# Editing a nanobody against endoribonuclease YbeY

The target is endoribonuclease YbeY from a Chloroflexota bacterium: MLRRLVAFAGDVEPTLPAGDWTVTLRLTNDEQIAEIHDRFFGDPTPTDVITFPSGDALTSEEGYFGDIVVSVMTAAENAAAMQHSANREIAFLLLHGLLHLSGYDDATDGDREIMLARQSLILDLFEQAEEPDW

The starting nanobody, numbered sequentially along its chain, was: QVQLVESGGGLVQAGGSLRLSCAASGITVSTHFMGWYRQAPGKERELVAGILRRSGRTYYADSVKGRFTISRDNAKNTVYLQMNSLKPEDTAVYYCAALSAENPPGFYWGQGTQVTVSS

Folding the sequences together gives this model.
């Protein structure tokens, strides 16, 4: 399901490259993601998703787009609050990571709104096209 | 600069048909996500139909599925929305949209064309 979502995102979002690129999704917990957050960004608090462009400390390979690290505990909490499945929330966070890797920034409230709206668009289109069981 | 120009709107009786056109310049319709959005009075703008930039796969809102067809003519750089079996609830301003990687990335919009379906 998530591999299909990644391919689908490239069929909508023009900042994502066409073709044979890869990305790693790493599912972890709040403790481990907080350790990563502190180590690489100086912030020891948990977060829902962290991204590392290719050539960062985690990995670097030809045709490799980067790493996306998601806390499944935070995803489950967000999903419960939003009244949708944990798998849907992981998909939403994966899209957030992909947009970051492709060059989006969410440093301002305006930039964040653009990213969230694009994540929602891609996920809504995907849900109609593929009818995922999440 | 990107321009999207809609045409083909008008007044039509319920059950009738209209074909909307969106002539694009400054972008290529075959390499961008193209969509038709609509906005009824007092409502938010909603995606009605889309065509994906590479595969050409199509998307339709549930309310129009089976009645509306999006297509593109790459030689004319134009996107169409064929609207059949029109209903009064289809009354809205219809907008062509293109998603571009301009900086910042975002949607480009036409000026809109009015579609009014009488009962």
């Amino acid at each position: 399901m998530l591999r299909r979502l990644v391919a689908f995102a490239g069929d909508v979002e023009p900042t994502l490259p066409a073709g044979d690129w890869t990305v790693t999704l790493r599912l972890t917990n709040d403790e481990q993601i907080a350790e990563i957050h502190d180590r690489f960004f100086g912030d020891p608090t948990p977060t829902d998703v962290i991204t590392f462009p290719s050539g960062d400390a985690l990995t670097s390979e030809e045709g490799y787009f980067g790493d996306i690290v998601v806390s499944v505990m935070t995803a489950a909490e967000n999903a419960a609050a939003m009244q949708h499945s944990a798998n849907r929330e992981i998909a939403f966070l994966l899209l957030h990571g992909l947009l970051h890797l492709s060059g989006y920034d969410d440093a301002t409230d305006g930039d964040r709104e653009i990213m969230l709206a694009r994540q929602s668009l891609i996920l809504d289109l995907f849900e109609q096209a593929e009818e995922p069981d999440w | 600069q990107v321009q999207l120009v809609e045409s083909g709107g008008g007044l039509v009786q319920a059950g009738g048909s209209l074909r909307l056109s969106c002539a694009a310049s400054g972008i290529t319709v075959s390499t961008h996500f193209m969509g038709w959005y609509r906005q009824a009075p007092g409502k938010e703008r909603e995606l009605v139909a889309g065509i994906l930039r590479r595969s050409g796969r199509t998307y339709y809102a549930d309310s129009v599925k089976g009645r509306f067809t999006i297509s593109r003519d790459n030689a004319k750089n134009t996107v169409y929305l064929q609207m059949n079996s029109l209903k009064p609830e289809d009354t809205a301003v219809y907008y062509c949209a293109a998603l571009s990687a301009e900086n910042p990335p975002g949607f480009y919009w036409g000026q809109g064309t009015q579609v009014t379906v009488s009962s």

All structures and binding outcomes here are computational predictions, and none came from an assay.

## 1. L99Q

The first candidate, L99Q in CDR3, was predicted to be severely damaging. The binder's leucine had rested against target V12, P14 and R118, whereas glutamine left the model unable to place the nanobody reliably. A polar amide probably suited the hydrocarbon surfaces of valine and proline poorly. The starting design remained the running best.

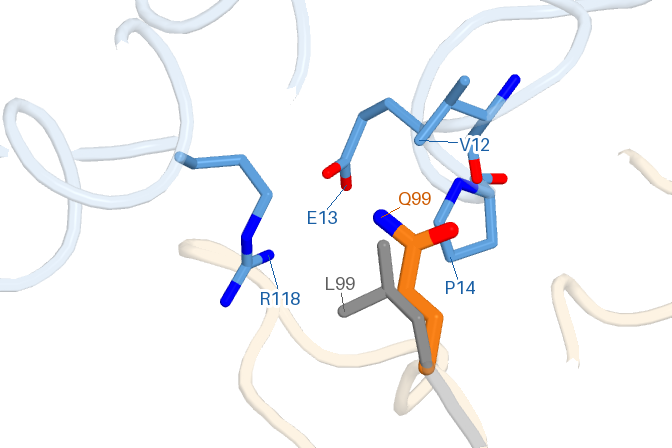
L99Q beside target V12, P14 and R118, with the old side chain gray, the new one orange and target residues blue. The close-ups each come from a single predicted structure, whose polar contacts are dashed; the text goes by what most predictions agree on, which may be fewer bonds.

## 2. L99F

With L99F, computed binding also fell steeply. Phenylalanine preserved the hydrophobic character of the position, yet no dependable complex emerged. Hydrophobicity alone was evidently insufficient: the space between target V12, P14 and R118 may have been too tight for a rigid ring.

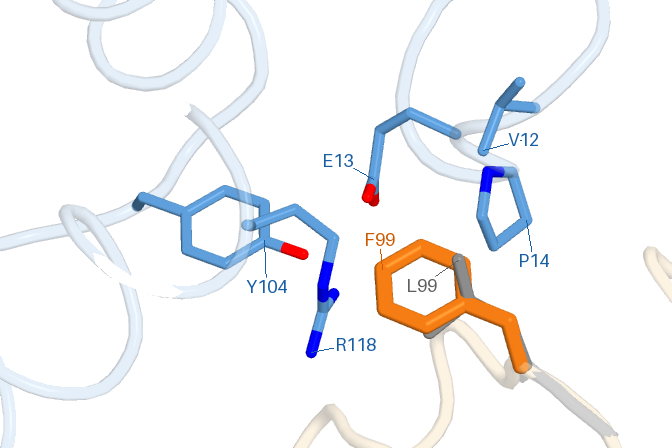
L99F with target V12, P14, Y104 and R118.

## 3. L52I

L52I, in CDR2, made the nanobody far less likely to bind, by the model. The leucine had lain against F8, D11 and V12 on a target helix, and with isoleucine the binding mode became uncertain. These isomers differ in where they branch, so branching next to the backbone may have crowded the loop or covered the helix less well.

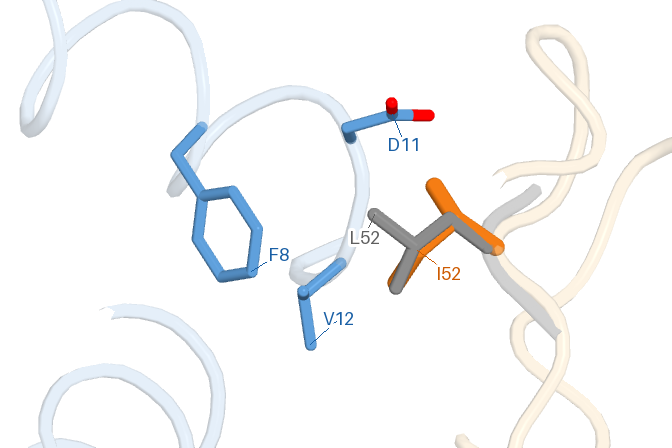
L52I with target F8, D11 and V12.

## 4. S100N/P105V

The CDR3 pair S100N/P105V was predicted to be strongly damaging. Binder S100 had only grazed target P14, while binder P105 had leaned on target Y104. The candidate had no trustworthy placement. Added bulk or an altered loop shape could have been responsible, but the two edits could not be judged separately.

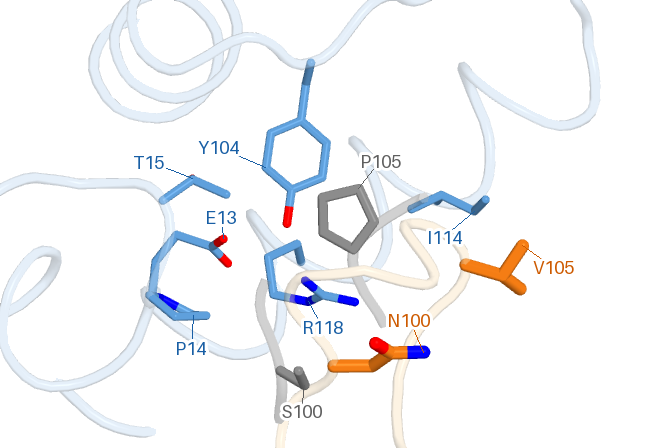
S100N/P105V with target P14, Y104, I114 and R118.

## 5. P105A

Computed binding went up with P105A. Where the proline had touched target Y104, alanine sat against I114 on a target helix. Elsewhere, binder L47 reached target Q128, R53 reached target V12, and R54 hydrogen-bonded to the backbone of target G19. Binder Y59 lost target L125, and Y60 lost its backbone hydrogen bond to target Q128.

Removing the proline ring frees a backbone NH and loosens the chain, which may have let CDR3 settle with only a small methyl group to accommodate. This candidate became the running best.

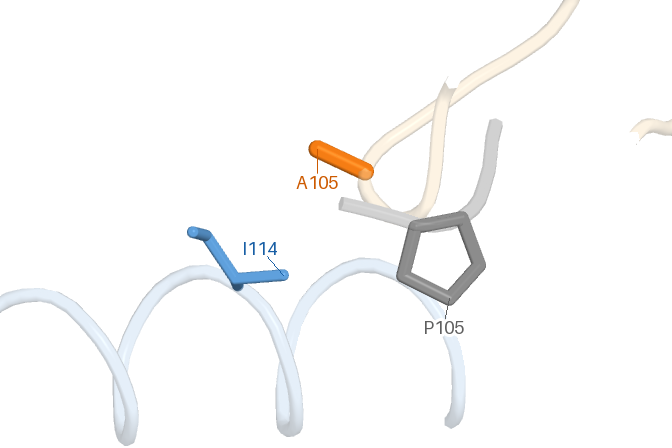
P105A next to target I114.

## 6. S55G/G106R

Adding S55G/G106R was predicted to be highly damaging. In CDR2, S55 had formed hydrogen bonds to target D11 through both backbone and side chain; in CDR3, G106 had brushed target R118 and L121. Neither replacement held a consistent contact. The nanobody shifted, regaining the Y59 and Y60 contacts but losing others, including the bond from its R54 backbone to target D11. Either the missing hydroxyl or a large positive side chain near target R118 might explain this.

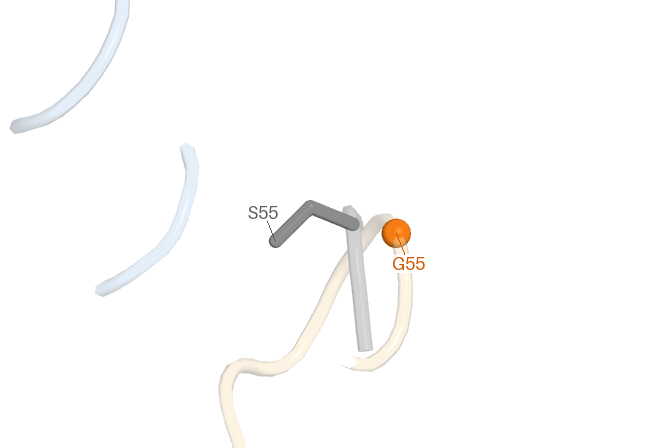
S55G, with no target residue near enough to be drawn.

## 7. R54I/S55D/P104R

R54I/S55D/P104R sent computed binding sharply down. Binder R54 had hydrogen-bonded to the backbone of target A7, G10 and G19. Binder P104, in CDR3, had nestled against target Y104 and I114, with its backbone bonded to target Y104 and R118.

The model could not settle on a complex, and each edit was a plausible cause. Isoleucine lacks side-chain hydrogen-bond donors, aspartate could repel target D11, and arginine could repel target R118.

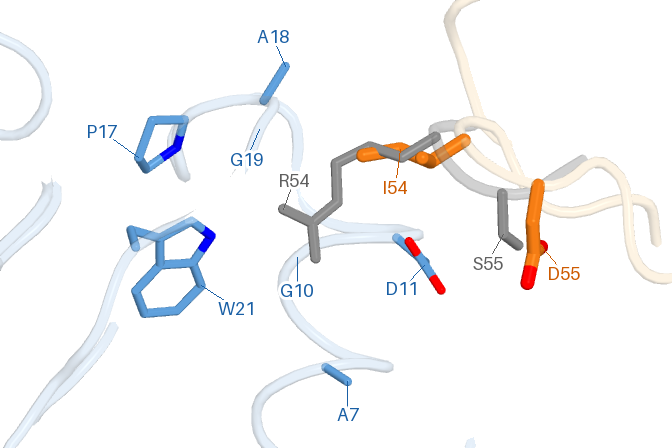
R54I/S55D with target A7, G10, D11, A18 and G19.

## 8. H32K/S55R

By the model, H32K/S55R was much less likely to bind. H32, in CDR1, had made only glancing contact with target P14, while S55 had bonded to target D11. Although arginine might have paired with that aspartate, no reliable arrangement appeared. It may have been too long for the serine's place, though the lysine could also have been responsible.

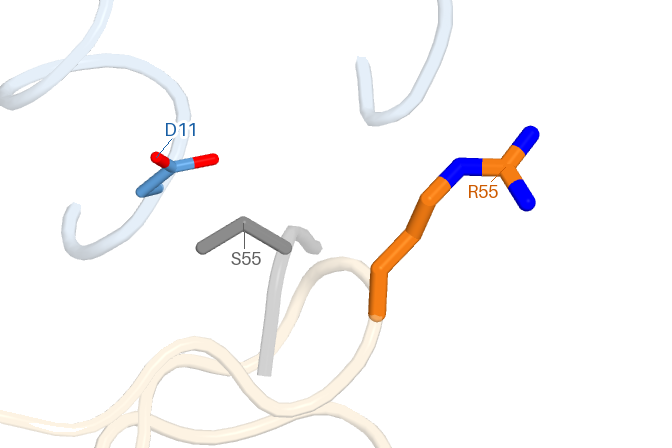
S55R beside target D11.

## 9. P104L

P104L was predicted to be damaging, though less so than the earlier setbacks. Leucine still touched target Y104, but lacked the proline's contact with target I114 and its backbone hydrogen bonds to target Y104 and R118. Binder S100 also lost a backbone bond to target R118. The proline ring probably held CDR3 in a shape that presented its backbone to the target.

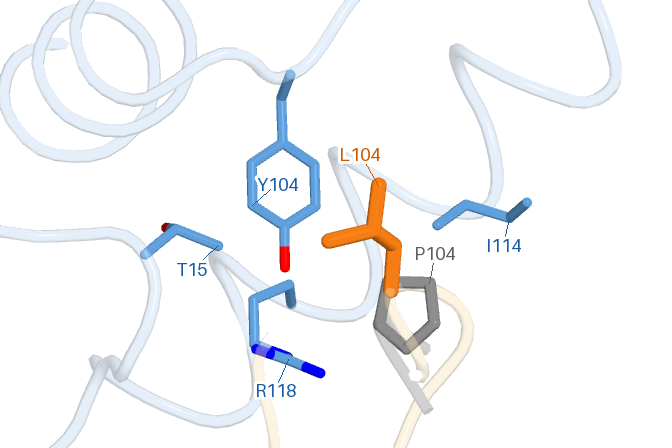
P104L with target Y104, I114 and R118.

## 10. R54N/L99I

R54N/L99I was predicted to be advantageous. The shorter asparagine hydrogen-bonded to the backbone of target G10 and A18, in place of the arginine's A7, G10 and G19, and kept its own backbone bond to target D11. Isoleucine retained target P14 and L121 but gave up V12 and R118, and binder R53 also lost target V12.

An amide can bond to exposed backbone with less flexibility to surrender than arginine, while isoleucine kept position 99 aliphatic and the same size. Still, the contacts did not clearly explain the gain, and neither edit was tested alone. Both joined P105A in the running best.

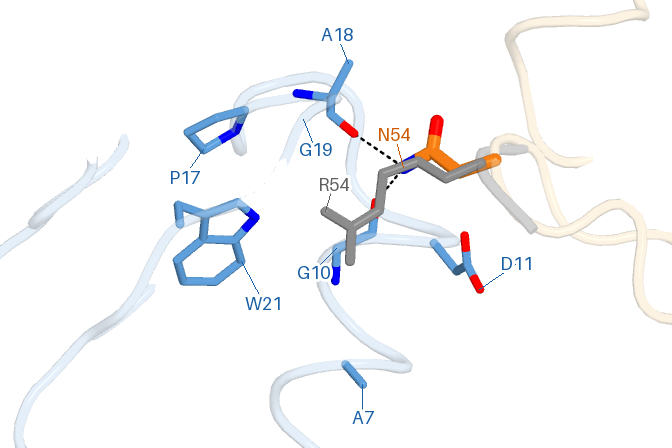
R54N with target A7, G10, D11, A18 and G19.

## 11. A105H

With A105H, computed binding dropped a long way. Histidine touched target I114 as alanine had, but the backbones of binder N54 and S55 lost their bonds to target D11, and binder P104 lost its bond to target Y104. A new side-chain bond from N54 to target D11 did not compensate. The larger ring may have nudged the nanobody out of position, disturbing even CDR2.

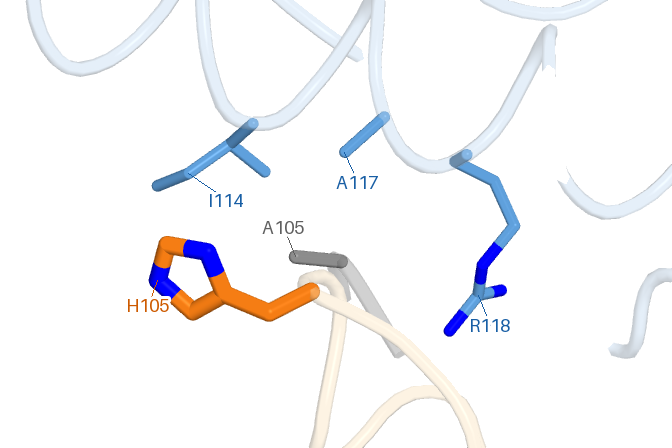
A105H with target I114, A117 and R118.

## 12. N54Y

N54Y was predicted to be tolerated, with essentially no change. Tyrosine traded the asparagine's hydrogen bonds to target G10 and A18 for packing against A18, and kept the backbone bond to target D11. Binder R53 regained target V12. Those side-chain hydrogen bonds therefore seemed replaceable, and the running best kept N54.

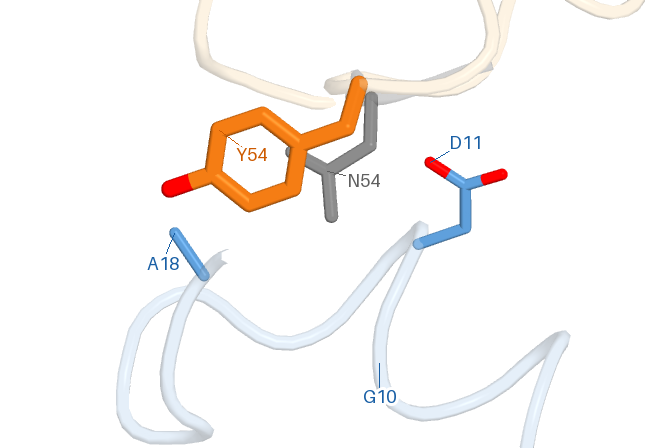
N54Y with target G10, D11 and A18.

## 13. R53L/I99V

R53L/I99V left the nanobody far less likely to bind, according to the model. In CDR2, R53 had hydrogen-bonded to the backbone of target G10, E13 and L16, where a helix gives way to a loop, and had also bonded backbone to backbone with target D11.

No credible complex was found. Arginine's guanidinium group can serve several backbone carbonyls at once, which leucine cannot do. Valine may also have been too short to replace isoleucine against target P14 and L121, so the cause remained ambiguous.

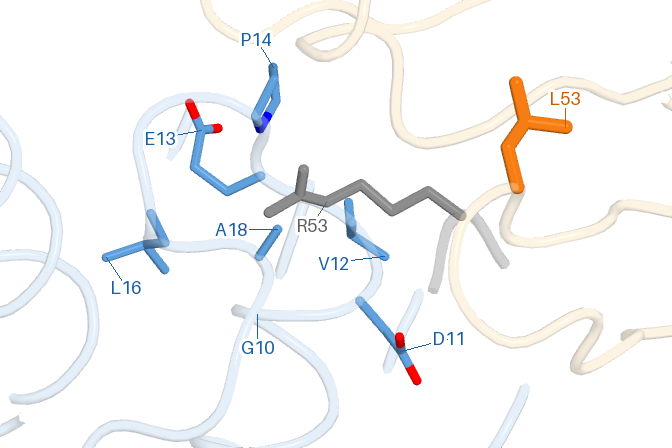
R53L with target G10, D11, E13, P14 and L16.

## 14. R53N/R57L/F107H

The model rated R53N/R57L/F107H as severely damaging. Besides the R53 network, the running best had a salt bridge from R57 in CDR2 to target E130, and F107 in CDR3 lay across target L121 and L125. The candidate's position on the target was unresolved. Asparagine probably lacked arginine's reach, leucine could form no salt bridge, and histidine offered the target's leucines a more polar partner. Any of these might have mattered.

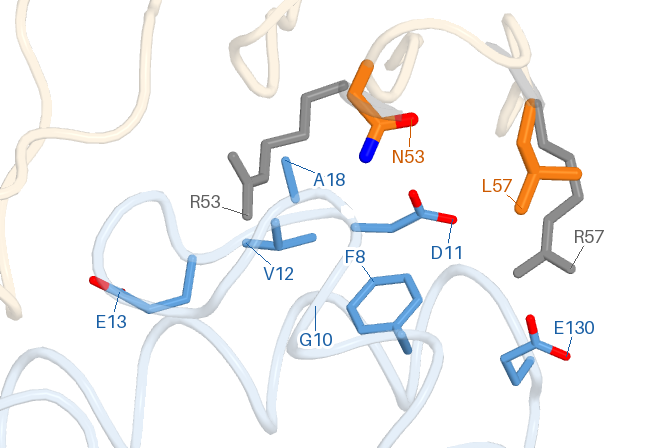
R53N/R57L with target G10, D11, E13 and E130.

## 15. P104V

Computed binding plunged with P104V. The proline's fit against target Y104 and I114, and its backbone bonds to target Y104 and R118, gave way to an ill-defined complex. Valine is close to proline in size, so this result, together with P104L, suggested that the ring's hold on the backbone counted for more than hydrophobic bulk.

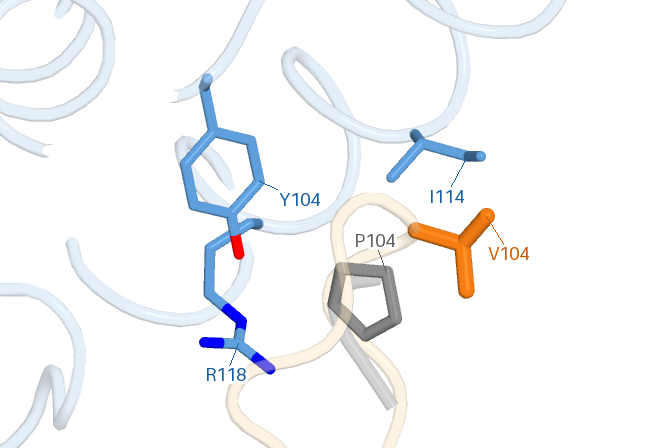
P104V with target Y104, I114 and R118.

## 16. R53M/S55N/I99D

R53M/S55N/I99D was predicted to be very damaging, and no convincing placement emerged. Methionine could not reproduce the R53 side-chain bonds to target G10, E13 and L16, and asparagine replaced the hydroxyl that had engaged target D11. Aspartate put a charge where isoleucine had met target P14 and L121, a likely penalty given the earlier L99Q result, although no single edit could be blamed.

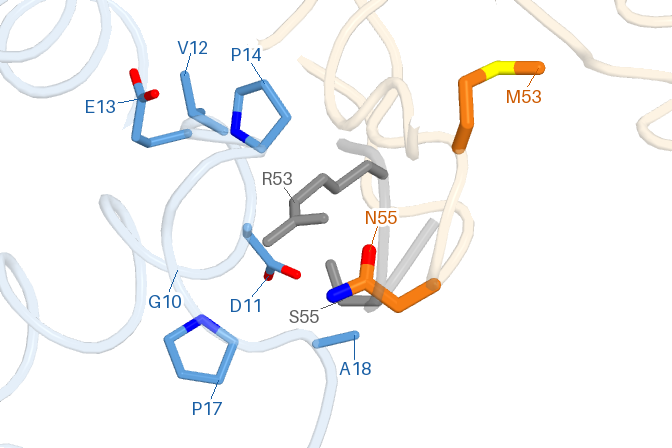
R53M/S55N with target G10, D11, E13 and P14.

## 17. L52F/Y59H/S100T

L52F/Y59H/S100T made the nanobody more likely to bind, by the model. In the running best, L52 had touched target F8 and D11; phenylalanine kept both and added V12. Histidine at 59, in CDR2, met target A129 as tyrosine had. T100 formed a backbone hydrogen bond to target R118, which the serine had only skimmed.

Binder H32 gained packing on target P14, and binder R53 and I99 on target V12. Meanwhile I99 lost target P14, F107 lost target L125, and N54 lost its backbone bond to target D11. A flat ring at 52 may have covered the helix better while avoiding isoleucine's early branch, but the credit belonged to the three edits together. All were kept.

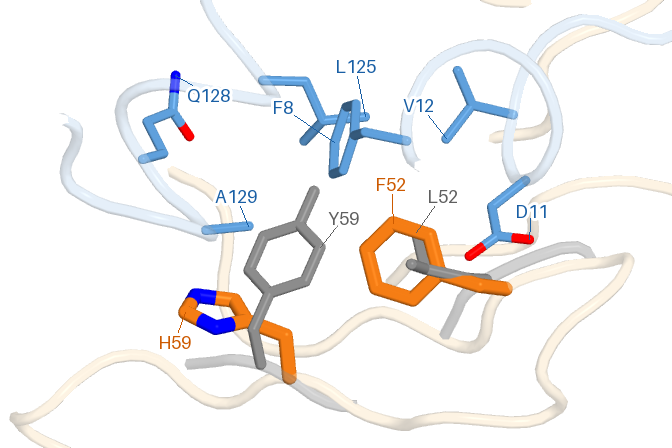
L52F/Y59H with target F8, D11, V12, Q128 and A129.

## What the target wants from a binder

The best design carried L52F/R54N/Y59H/L99I/S100T/P105A. It had a confidently modelled interface and far better predicted binding than the start: QVQLVESGGGLVQAGGSLRLSCAASGITVSTHFMGWYRQAPGKERELVAGIFRNSGRTHYADSVKGRFTISRDNAKNTVYLQMNSLKPEDTAVYYCAAITAENPAGFYWGQGTQVTVSS

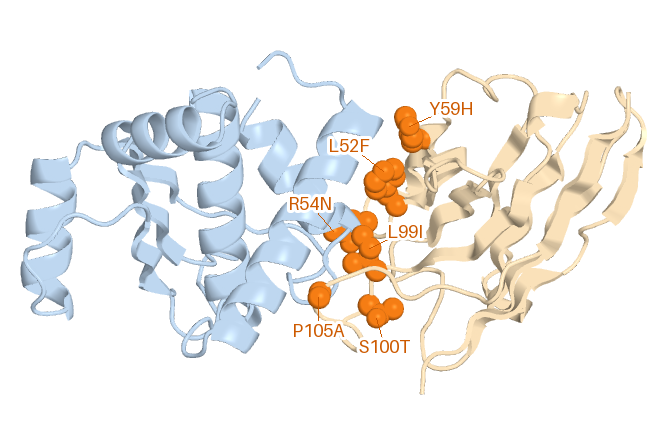
The final complex, with the target pale blue, the binder pale orange and side chains that differ from the start as orange spheres.

The predictions favored hydrophobic cover for target F8, V12, L121 and L125, supplied by binder F33, F52, I99 and F107. Shape mattered: position 52 accepted leucine or phenylalanine but not isoleucine, while position 99 accepted leucine or isoleucine but not phenylalanine or glutamine.

In CDR2, they favored keeping R53 for the backbone of target G10, E13 and L16, R57 for target E130, and serine at 55. Every candidate that replaced one of these fared badly, though always alongside other edits. Position 54 was more permissive, accepting arginine, asparagine or tyrosine.

In CDR3, the predictions favored proline at 104 and a small alanine at 105, both against target I114, with the backbone of binder residues 100 and 103–105 hydrogen-bonded to target R118. They argued against leucine or valine at 104 and against a bulky histidine at 105. One possible liability went untested: binder framework residue D62 sat close to the like-charged target E131.